Mutating an antibody against a RelE/ParE family protein

The antibody covers a mostly helical surface of its target, a bacterial plasmid stabilization system protein of the RelE/ParE family. The helix presents glutamines and a serine that can form hydrogen bonds, beside a phenylalanine that joins nearby residues in a hydrophobic patch.

Target sequence: MKQVVFHPLAEKELIDAAIYYEGQEPDLGEKYLAEVGQAVSFIAQYPEAGFIVRGSLRRLTLPKFPYYLLYRVLGNAQIRVLAVAHHKRRPKYWVDRE

Starting antibody variable domains: VH: EVQLVQSGPELKKPGASVKVSCKASGYTSTFDTMNWVRQAPGQGLEWMGWIITFPSNPTYADDFKGRFVFSLDTSVSTAYLQISSLKAEDTAVYYCERFVNEPNWGQGTLVTVSS VL: DIQVTQSPSSLSASVGDRVTITCITSTDDIYVLNWYQQKPGKVPKLLISGTSNLQPGVPSRFSGSGSGTDFTLTISSLQPEDVATYYCLQATITSQTFGQGTKVEIK

Predicted complex (target, then binder):
């Protein structure tokens, strides 16, 4: 049973970016997915590591790719990833995601 | 409740190899991150690295790149630490550790390397 | 890897004394600073997570504080059962580092 659940739009963002990177260089999409997987595993261990955006909403910036994870820590130790966002996207474009 | 049960103590000669197992048991049979931590006799804790489930990918601390290999067998919910070309300074207790709501430590595996 | 300097390496104090242990990280670019207690022959026990969050079942005489590169574990009134070695741990997405430990003894 996974502790982490992706919003459908966040999952789409993840997949779309991975396809884009693989199109740029062989294996670059795999490196991107590995970095996201590492970041997701990190917030599963340390849910409060991300900067508080507001309330229970937090963000964690990836070390090598220009993306951040936007996530919410739920009361049952579940983490919901709401966005896998390029840092140049319109600020708070994810504001309506639950 | 989650428990981590490690394989028993090992006595090895320099140049040999050892494989320490860490089985997740109890309530859950799966895990998404396993940390490995070393403690030499009378010394402090050292983070060796971790392995994640998806994608299955190890990360090693700088001092543990080379002779130390982490692996997972998810079909039996077991993580492994393999140490090759054992040296006397590899003598230590090796812990696995996993965070699920709280830290869960294995009981430790003493590996003794002696000629 | 990020370096963590923990001080003192050992201390001896009387029951009831206030004890302070310090960790300094080589960068302020860390995500997590935790404190662990380890008694001889036992596995480490998490006391404080995220700099200041006291874990369930940990006595309120333990507290943590700090920011940037400087972090502190405080035992407000040392008790005999607090004899142990204490470690801080920094964590980022790519690495974790323990401090070298502080052995706490009773005079």
């Amino acid at each position: 049973m996974k502790q982490v659940v992706f919003h459908p739009l966040a999952e789409k963002e993840l997949i779309d970016a991975a396809i884009y990177y693989e199109g740029q260089e062989p294996d670059l999409g795999e490196k991107y997915l590995a970095e996201v997987g590492q970041a997701v595993s990190f917030i599963a261990q340390y849910p409060e590591a991300g900067f508080i955006v507001r309330g229970s909403l937090r963000r964690l910036t990836l070390p090598k790719f220009p993306y951040y994870l936007l996530y919410r820590v739920l009361g049952n130790a579940q983490i919901r990833v709401l966005a896998v966002a390029h840092h140049k996207r319109r600020p708070k474009y994810w504001v309506d995601r639950e | 409740e989650v428990q981590l049960v490690q394989s028993g103590p090992e006595l090895k000669k320099p140049g040999a190899s050892v494989k320490v197992s860490c089985k997740a048991s109890g309530y859950t049979s799966t895990f998404d991150t396993m940390n490995w931590v070393r403690q030499a006799p009378g010394q402090g804790l050292e983070w060796m690295g971790w392995i994640i489930t998806f994608p299955s990918n190890p990360t090693y601390a700088d001092d543990f790149k080379g002779r130390f290999v982490f692996s997972l067998d998810t079909s039996v919910s077991t993580a492994y630490l393999q140490i090759s070309s054992l040296k006397a300074e590899d003598t230590a207790v090796y812990y696995c550790e996993r965070f699920v709501n709280e830290p869960n430590w294995g009981q430790g595996t003493l590996v003794t390397v002696s000629s | 890897d990020i370096q963590v300097t923990q001080s003192p390496s050992s201390l001896s104090a009387s029951v009831g004394d206030r004890v302070t242990i310090t960790c300094i990280t080589s960068t302020d670019d860390i995500y997590v600073l935790n404190w662990y207690q380890q008694k001889p022959g036992k596995v480490p026990k998490l006391l404080i997570s995220g700099t200041s969050n006291l874990q369930p079942g940990v006595p309120s005489r333990f507290s943590g504080s700090g920011s940037g590169t400087d972090f502190t574990l405080t035992i407000s009134s040392l008790q005999p059962e607090d004899v142990a070695t204490y470690y801080c741990l920094q964590a980022t997405i790519t690495s974790q580092t323990f401090g070298q430990g502080t052995k706490v003894e009773i005079k």

Residues are numbered sequentially along each chain, not by an antibody scheme. All structures and outcomes here are computed predictions, and none has been measured. Each variant is built on and compared with the incumbent, the best design so far.

The first variant mutates light-chain asparagine 34 to leucine and asparagine 53 to tyrosine. Predicted binding is reduced. The asparagines only graze target Tyr46 and Glu48, respectively, whereas their replacements pack against them. The added packing does not explain the loss, and neither mutation can be blamed alone.

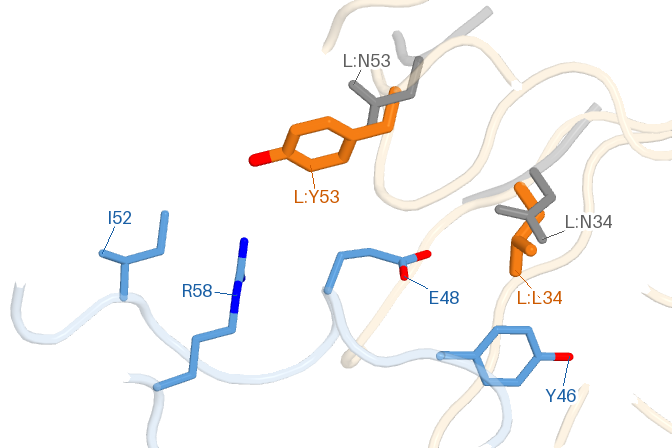
Light-chain asparagine 34 to leucine and asparagine 53 to tyrosine, with old side chains gray, new ones orange, and target residues including Tyr46 and Glu48 blue. These views use one predicted model apiece and draw its polar contacts as dashes; only those that persist from model to model count as bonds in the text.

Mutating heavy-chain threonine 33 to arginine leaves predicted binding essentially unchanged. Threonine rests against target Gln45, while arginine also reaches Ser41 and Phe42, hydrogen bonding to Ser41 and the Gln38 backbone. Losses elsewhere may offset this: heavy-chain Trp50 leaves target Phe42, and light-chain Tyr31 loses its hydrogen bond to the target Thr61 backbone.

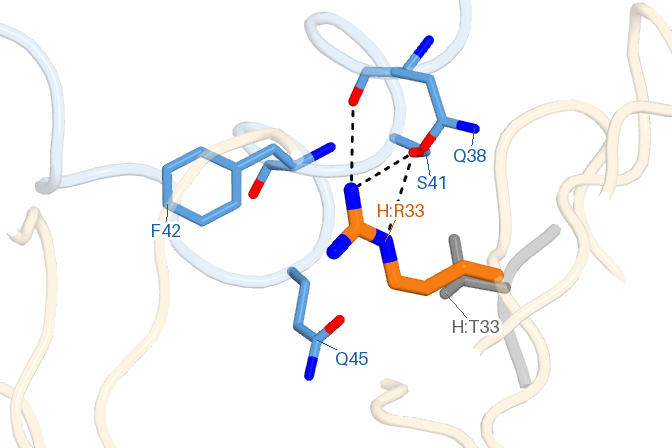
Heavy-chain threonine 33 to arginine, with target Gln38, Ser41, Phe42 and Gln45.

With heavy-chain aspartate 32 mutated to methionine, computed binding goes down sharply. The aspartate only brushes target Ser41, and the variant cannot be placed reliably on the target, so contacts offer no explanation.

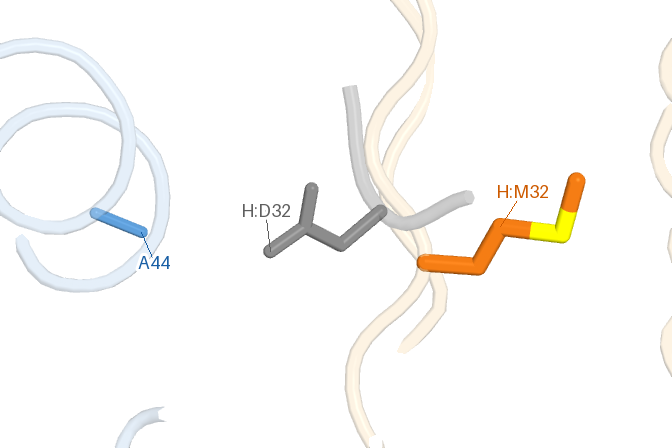
Heavy-chain aspartate 32 to methionine, with target Ala44.

Mutating heavy-chain aspartate 32 to valine is computed to be strongly unfavorable. Again no dependable complex emerges. Two differently shaped hydrophobic replacements fare badly, suggesting that aspartate's charge or polarity supports the loop's conformation.

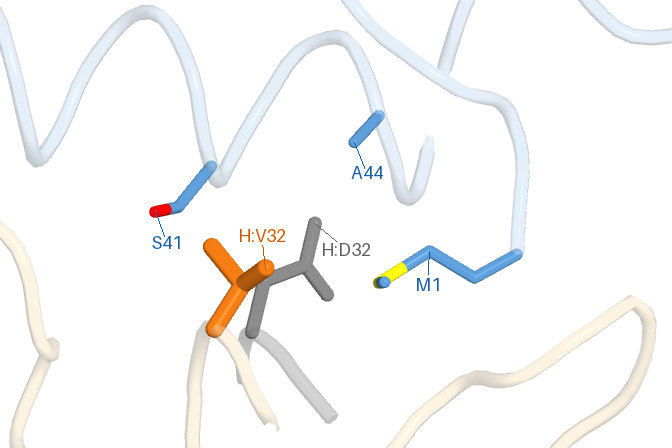
Heavy-chain aspartate 32 to valine, with target Met1, Ser41 and Ala44.

A variant taking light-chain tyrosine 31 to valine is predicted to bind more tightly and becomes the incumbent. Valine keeps tyrosine's packing against target Phe42 and Ala49 but gives up Leu60 and the Thr61 backbone hydrogen bond. Heavy-chain Phe31 gains contact with target Gly37, while heavy-chain Trp50 and light-chain Ala91 leave target Phe42. The smaller side chain may let the antibody settle differently.

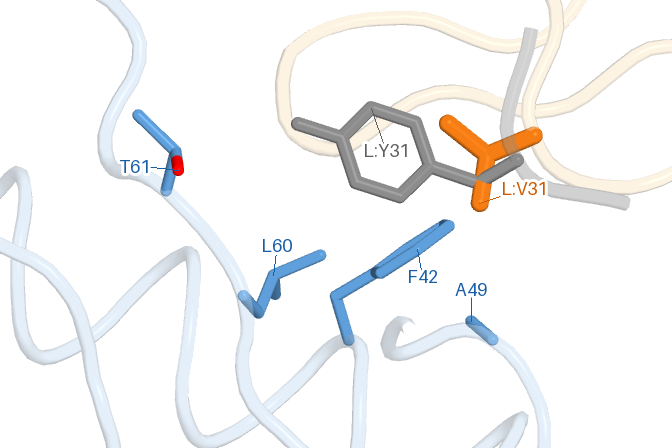
Light-chain tyrosine 31 to valine, with target Phe42, Ala49, Leu60 and Thr61.

When light-chain isoleucine 93 is mutated to glycine, predicted binding is greatly reduced. Isoleucine, in the third binding loop, nestles among target Gln38, Ala39, Phe42, Leu60 and Pro63. The variant's placement is uncertain, plausibly because glycine leaves this largely hydrophobic patch uncovered and loosens the loop.

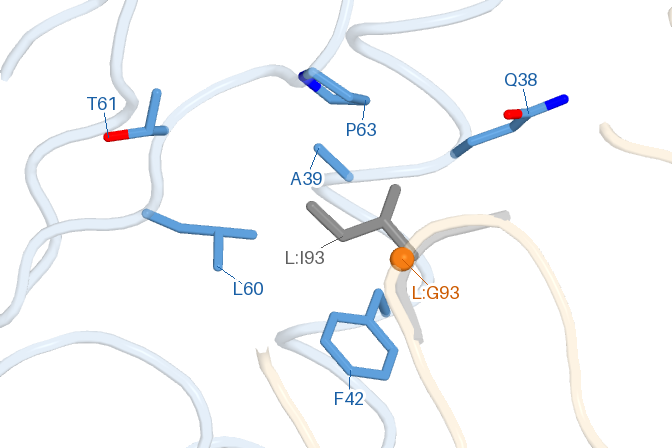
Light-chain isoleucine 93 to glycine, with target Phe42, Leu60, Pro63 and neighbors.

Mutating light-chain isoleucine 93 to phenylalanine is computed to be unfavorable. The ring meets the same target residues, and heavy-chain Asn101 gains a hydrogen bond to the target Met1 backbone, but light-chain Ala91 loses target Tyr46. A bulky, flat ring probably fits less well than a branched chain.

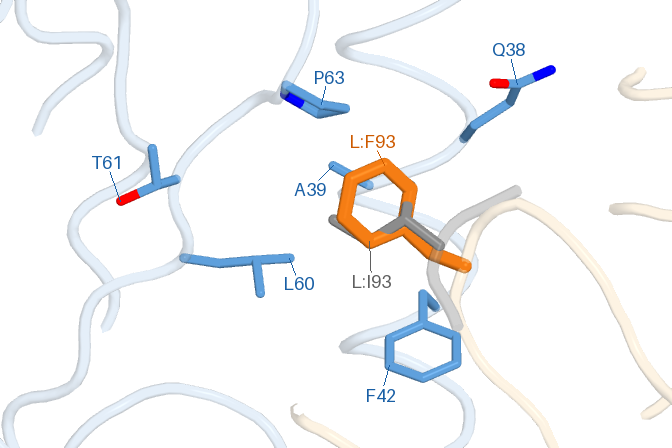
Light-chain isoleucine 93 to phenylalanine, with target Phe42, Leu60, Pro63 and neighbors.

With heavy-chain phenylalanine 31 mutated to leucine, predicted binding is about the same, so the incumbent stays. Phenylalanine lies against target Phe6, Gly37 and Val40, and its backbone hydrogen bonds to Ser41, whereas leucine finds no stable contact. Heavy-chain Pro55 and Thr59 also lose helix contacts, but new hydrogen bonds from heavy-chain Thr30 and Asp32 to the target backbone at Met1 and Gln3 may compensate.

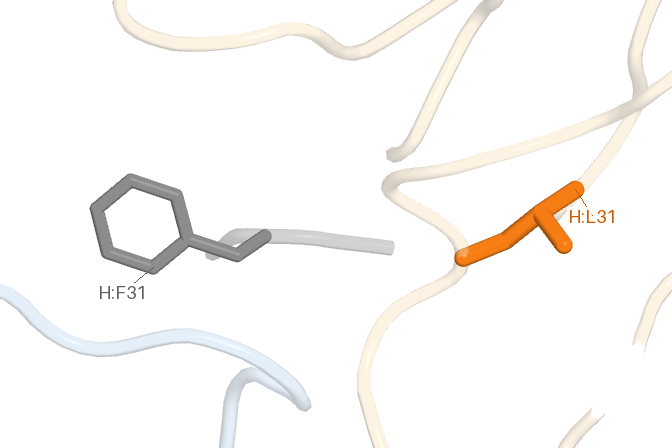
Heavy-chain phenylalanine 31 to leucine, with the old antibody overlaid on the new pose and no target residue near enough to draw.

Mutating light-chain threonine 92 to isoleucine is computed to be roughly neutral and is not kept. Both side chains merely skim target Phe42, so the extra hydrophobic surface apparently goes unused.

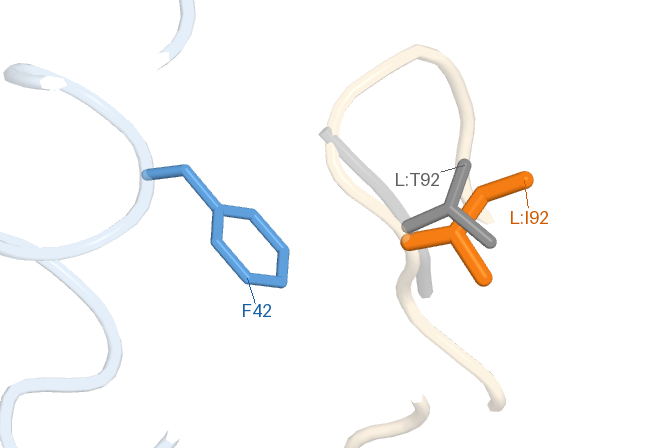
Light-chain threonine 92 to isoleucine, with target Phe42.

A variant taking light-chain isoleucine 93 to asparagine is predicted to bind far more weakly. Asparagine retains target Phe42 and Leu60 but loses Gln38, Ala39 and Pro63, and light-chain Val32 parts from target Phe42. Although similar in size to isoleucine, a polar amide is probably costly to bury here.

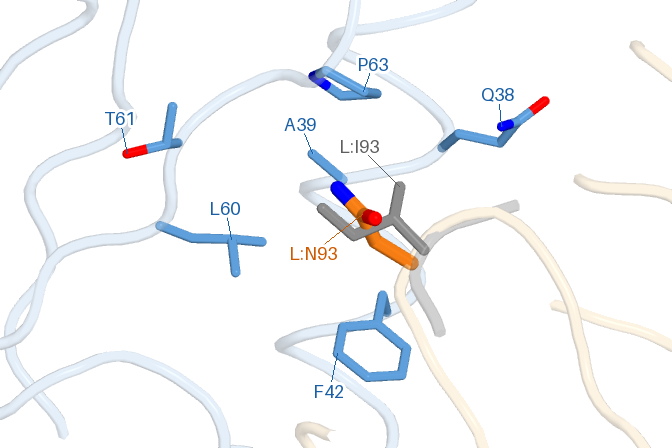
Light-chain isoleucine 93 to asparagine, with target Phe42, Leu60, Pro63 and neighbors.

Another variant combines heavy-chain phenylalanine 99 to tyrosine with light-chain alanine 91 to leucine. Computed binding goes down. The heavy-chain ring keeps target Gln45 but trades Tyr46 for Met1, while leucine, like alanine, touches target Tyr46. Heavy-chain Phe31 also loses target Phe6. Either enlargement might disturb the fit.

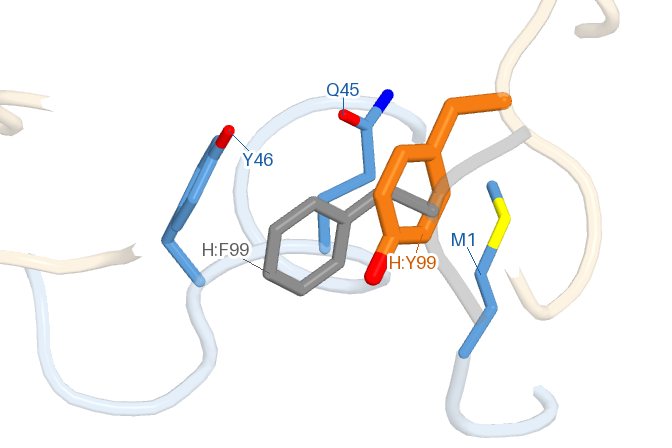
Heavy-chain phenylalanine 99 to tyrosine, with target Met1, Gln45 and Tyr46.

Mutating heavy-chain phenylalanine 99 to glycine reduces predicted binding. The ring, in the third binding loop, covers target Gln45 and Tyr46, whereas glycine scarcely reaches Gln45. Heavy-chain Val100 takes up both contacts but seems an incomplete substitute.

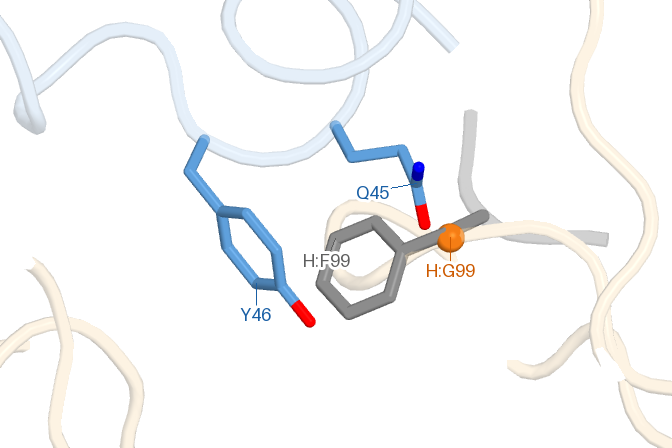
Heavy-chain phenylalanine 99 to glycine, with target Gln45 and Tyr46.

With heavy-chain phenylalanine 31 mutated to tryptophan and asparagine 57 to tyrosine, predicted binding is improved, and both mutations join the incumbent. Tryptophan keeps target Phe6, Gly37 and Val40 and adds Leu14, though the backbone hydrogen bond to Ser41 goes. Where asparagine grazes target Ala34 and Gln38, tyrosine lies along Glu30, Lys31 and Ala34. Heavy-chain Asn101 also gains a hydrogen bond to the target Met1 backbone. Both larger side chains plausibly bury more surface, but their contributions cannot be separated.

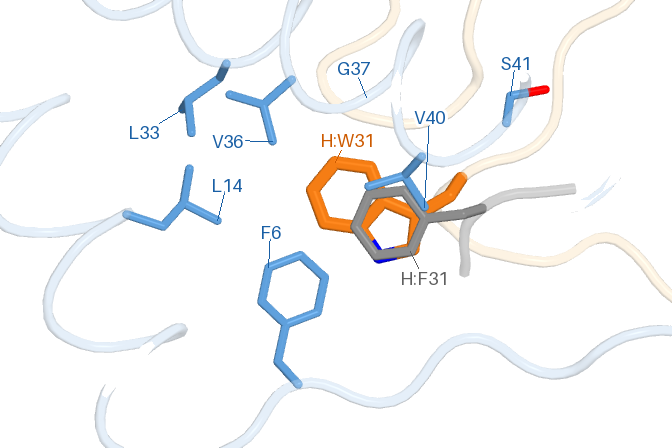
Heavy-chain phenylalanine 31 to tryptophan, with target Phe6, Leu14, Gly37, Val40 and neighbors.

Returning heavy-chain tryptophan 31 to phenylalanine while mutating light-chain serine 49 to lysine leaves predicted binding about level, and the incumbent stands. The smaller ring loses target Phe6 and Leu14. The framework lysine packs against target Tyr46, which serine hardly reaches, and hydrogen bonds to the Gln45 backbone. A loss and a gain may cancel, or both may be minor.

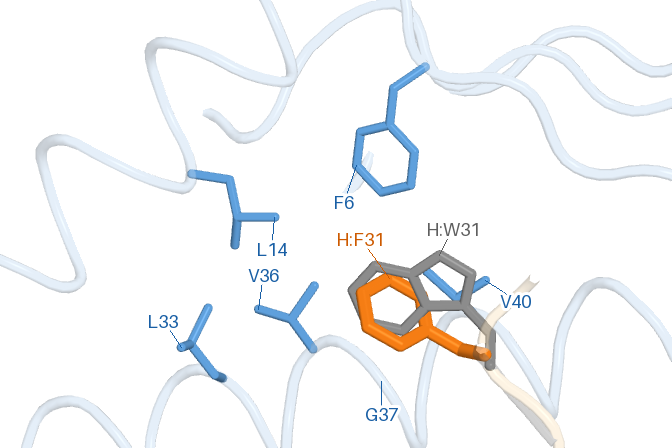
Heavy-chain tryptophan 31 to phenylalanine, with target Phe6, Leu14, Gly37, Val40 and neighbors.

On the current incumbent, heavy-chain threonine 33 to arginine is computed to be favorable and is carried forward. Threonine here hydrogen bonds to target Ser41, while arginine packs against Ser41 and hydrogen bonds to Gln45. Heavy-chain Trp50 gains a hydrogen bond to target Gln38, and heavy-chain Ile52 meets target Ala34, although heavy-chain Pro55 and Tyr57 lose target Glu30 and Lys31, respectively. The same mutation is neutral in the starting design, so its value appears to depend on the intervening mutations.

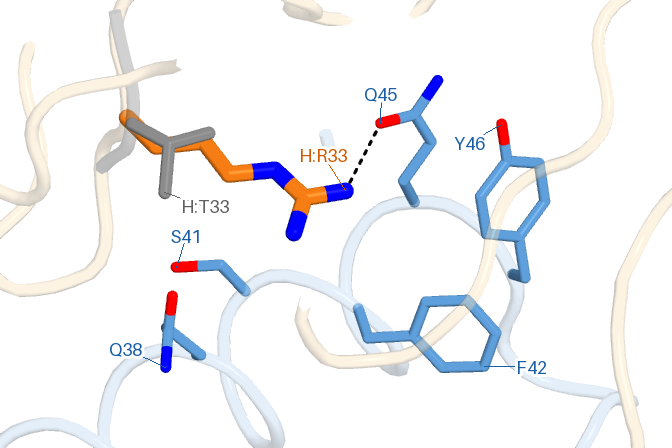
Heavy-chain threonine 33 to arginine, with target Ser41, Gln45 and neighbors.

Mutating heavy-chain arginine 33 to lysine makes little difference to predicted binding, so arginine stays. Lysine still leans on target Ser41 but lacks the Gln45 hydrogen bond, suggesting that length or positive charge matters more than that bond.

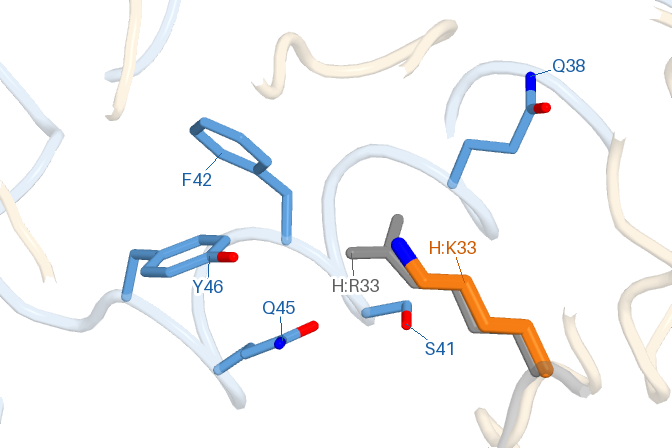
Heavy-chain arginine 33 to lysine, with target Ser41, Gln45 and neighbors.

A variant pairing heavy-chain tyrosine 57 to asparagine with light-chain threonine 94 to asparagine is predicted to bind much more weakly. Heavy-chain Asn57 keeps target Ala34, loses Glu30 and hydrogen bonds to Gln38, which loses its bond to heavy-chain Trp50. Light-chain Asn94, like threonine, only skirts target Gln38 and Pro63, now also brushing Glu35 and Lys64. Losing the ring may contribute, but either mutation could be responsible.

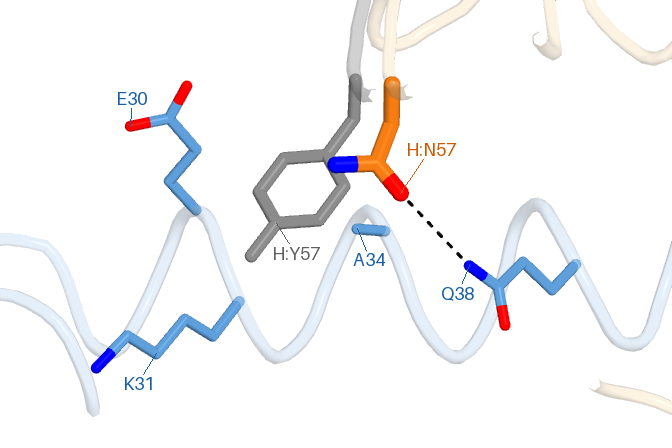
Heavy-chain tyrosine 57 to asparagine, with target Glu30, Lys31, Ala34 and Gln38.

The best design carries light-chain Val31 and heavy-chain Trp31, Arg33 and Tyr57, and is predicted to bind far more tightly than the starting antibody, with a confidently modelled interface.

Final sequence: VH: EVQLVQSGPELKKPGASVKVSCKASGYTSTWDRMNWVRQAPGQGLEWMGWIITFPSYPTYADDFKGRFVFSLDTSVSTAYLQISSLKAEDTAVYYCERFVNEPNWGQGTLVTVSS VL: DIQVTQSPSSLSASVGDRVTITCITSTDDIVVLNWYQQKPGKVPKLLISGTSNLQPGVPSRFSGSGSGTDFTLTISSLQPEDVATYYCLQATITSQTFGQGTKVEIK

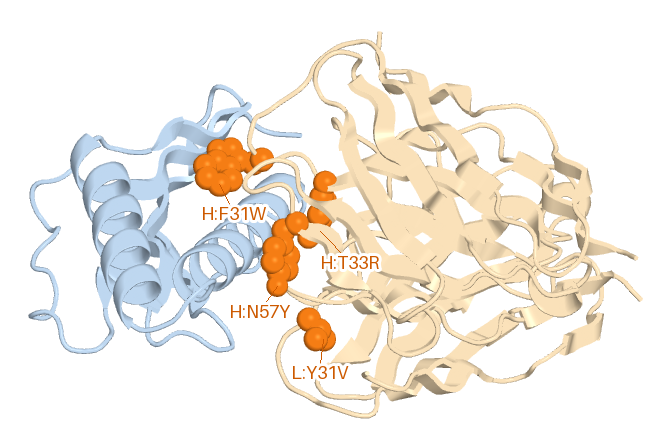
The final complex, with the target pale blue, the antibody pale orange and the mutated side chains as orange spheres.

Against this target, the predictions favor branched hydrophobic side chains around its Phe42. Isoleucine at light-chain 93 outperforms glycine, phenylalanine and asparagine, and valine outperforms tyrosine at light-chain 31. They also favor phenylalanine at heavy-chain 99 against target Gln45 and, as a pair, large aromatics at heavy-chain 31 and 57, the former facing target Phe6 and Val40 and the latter Glu30 and Ala34. With these in place, arginine or lysine suits heavy-chain 33 beside target Ser41, while heavy-chain Trp50 and Thr59 supply hydrogen bonds to target Gln38.

The predictions argue against hydrophobic replacements for heavy-chain Asp32, stripping the side chain from heavy-chain 99 or light-chain 93, and making the latter polar. They also disfavor the paired mutations tried at light-chain 34 and 53, at heavy-chain 99 and light-chain 91, and at heavy-chain 57 and light-chain 94, even though each pair makes new contacts.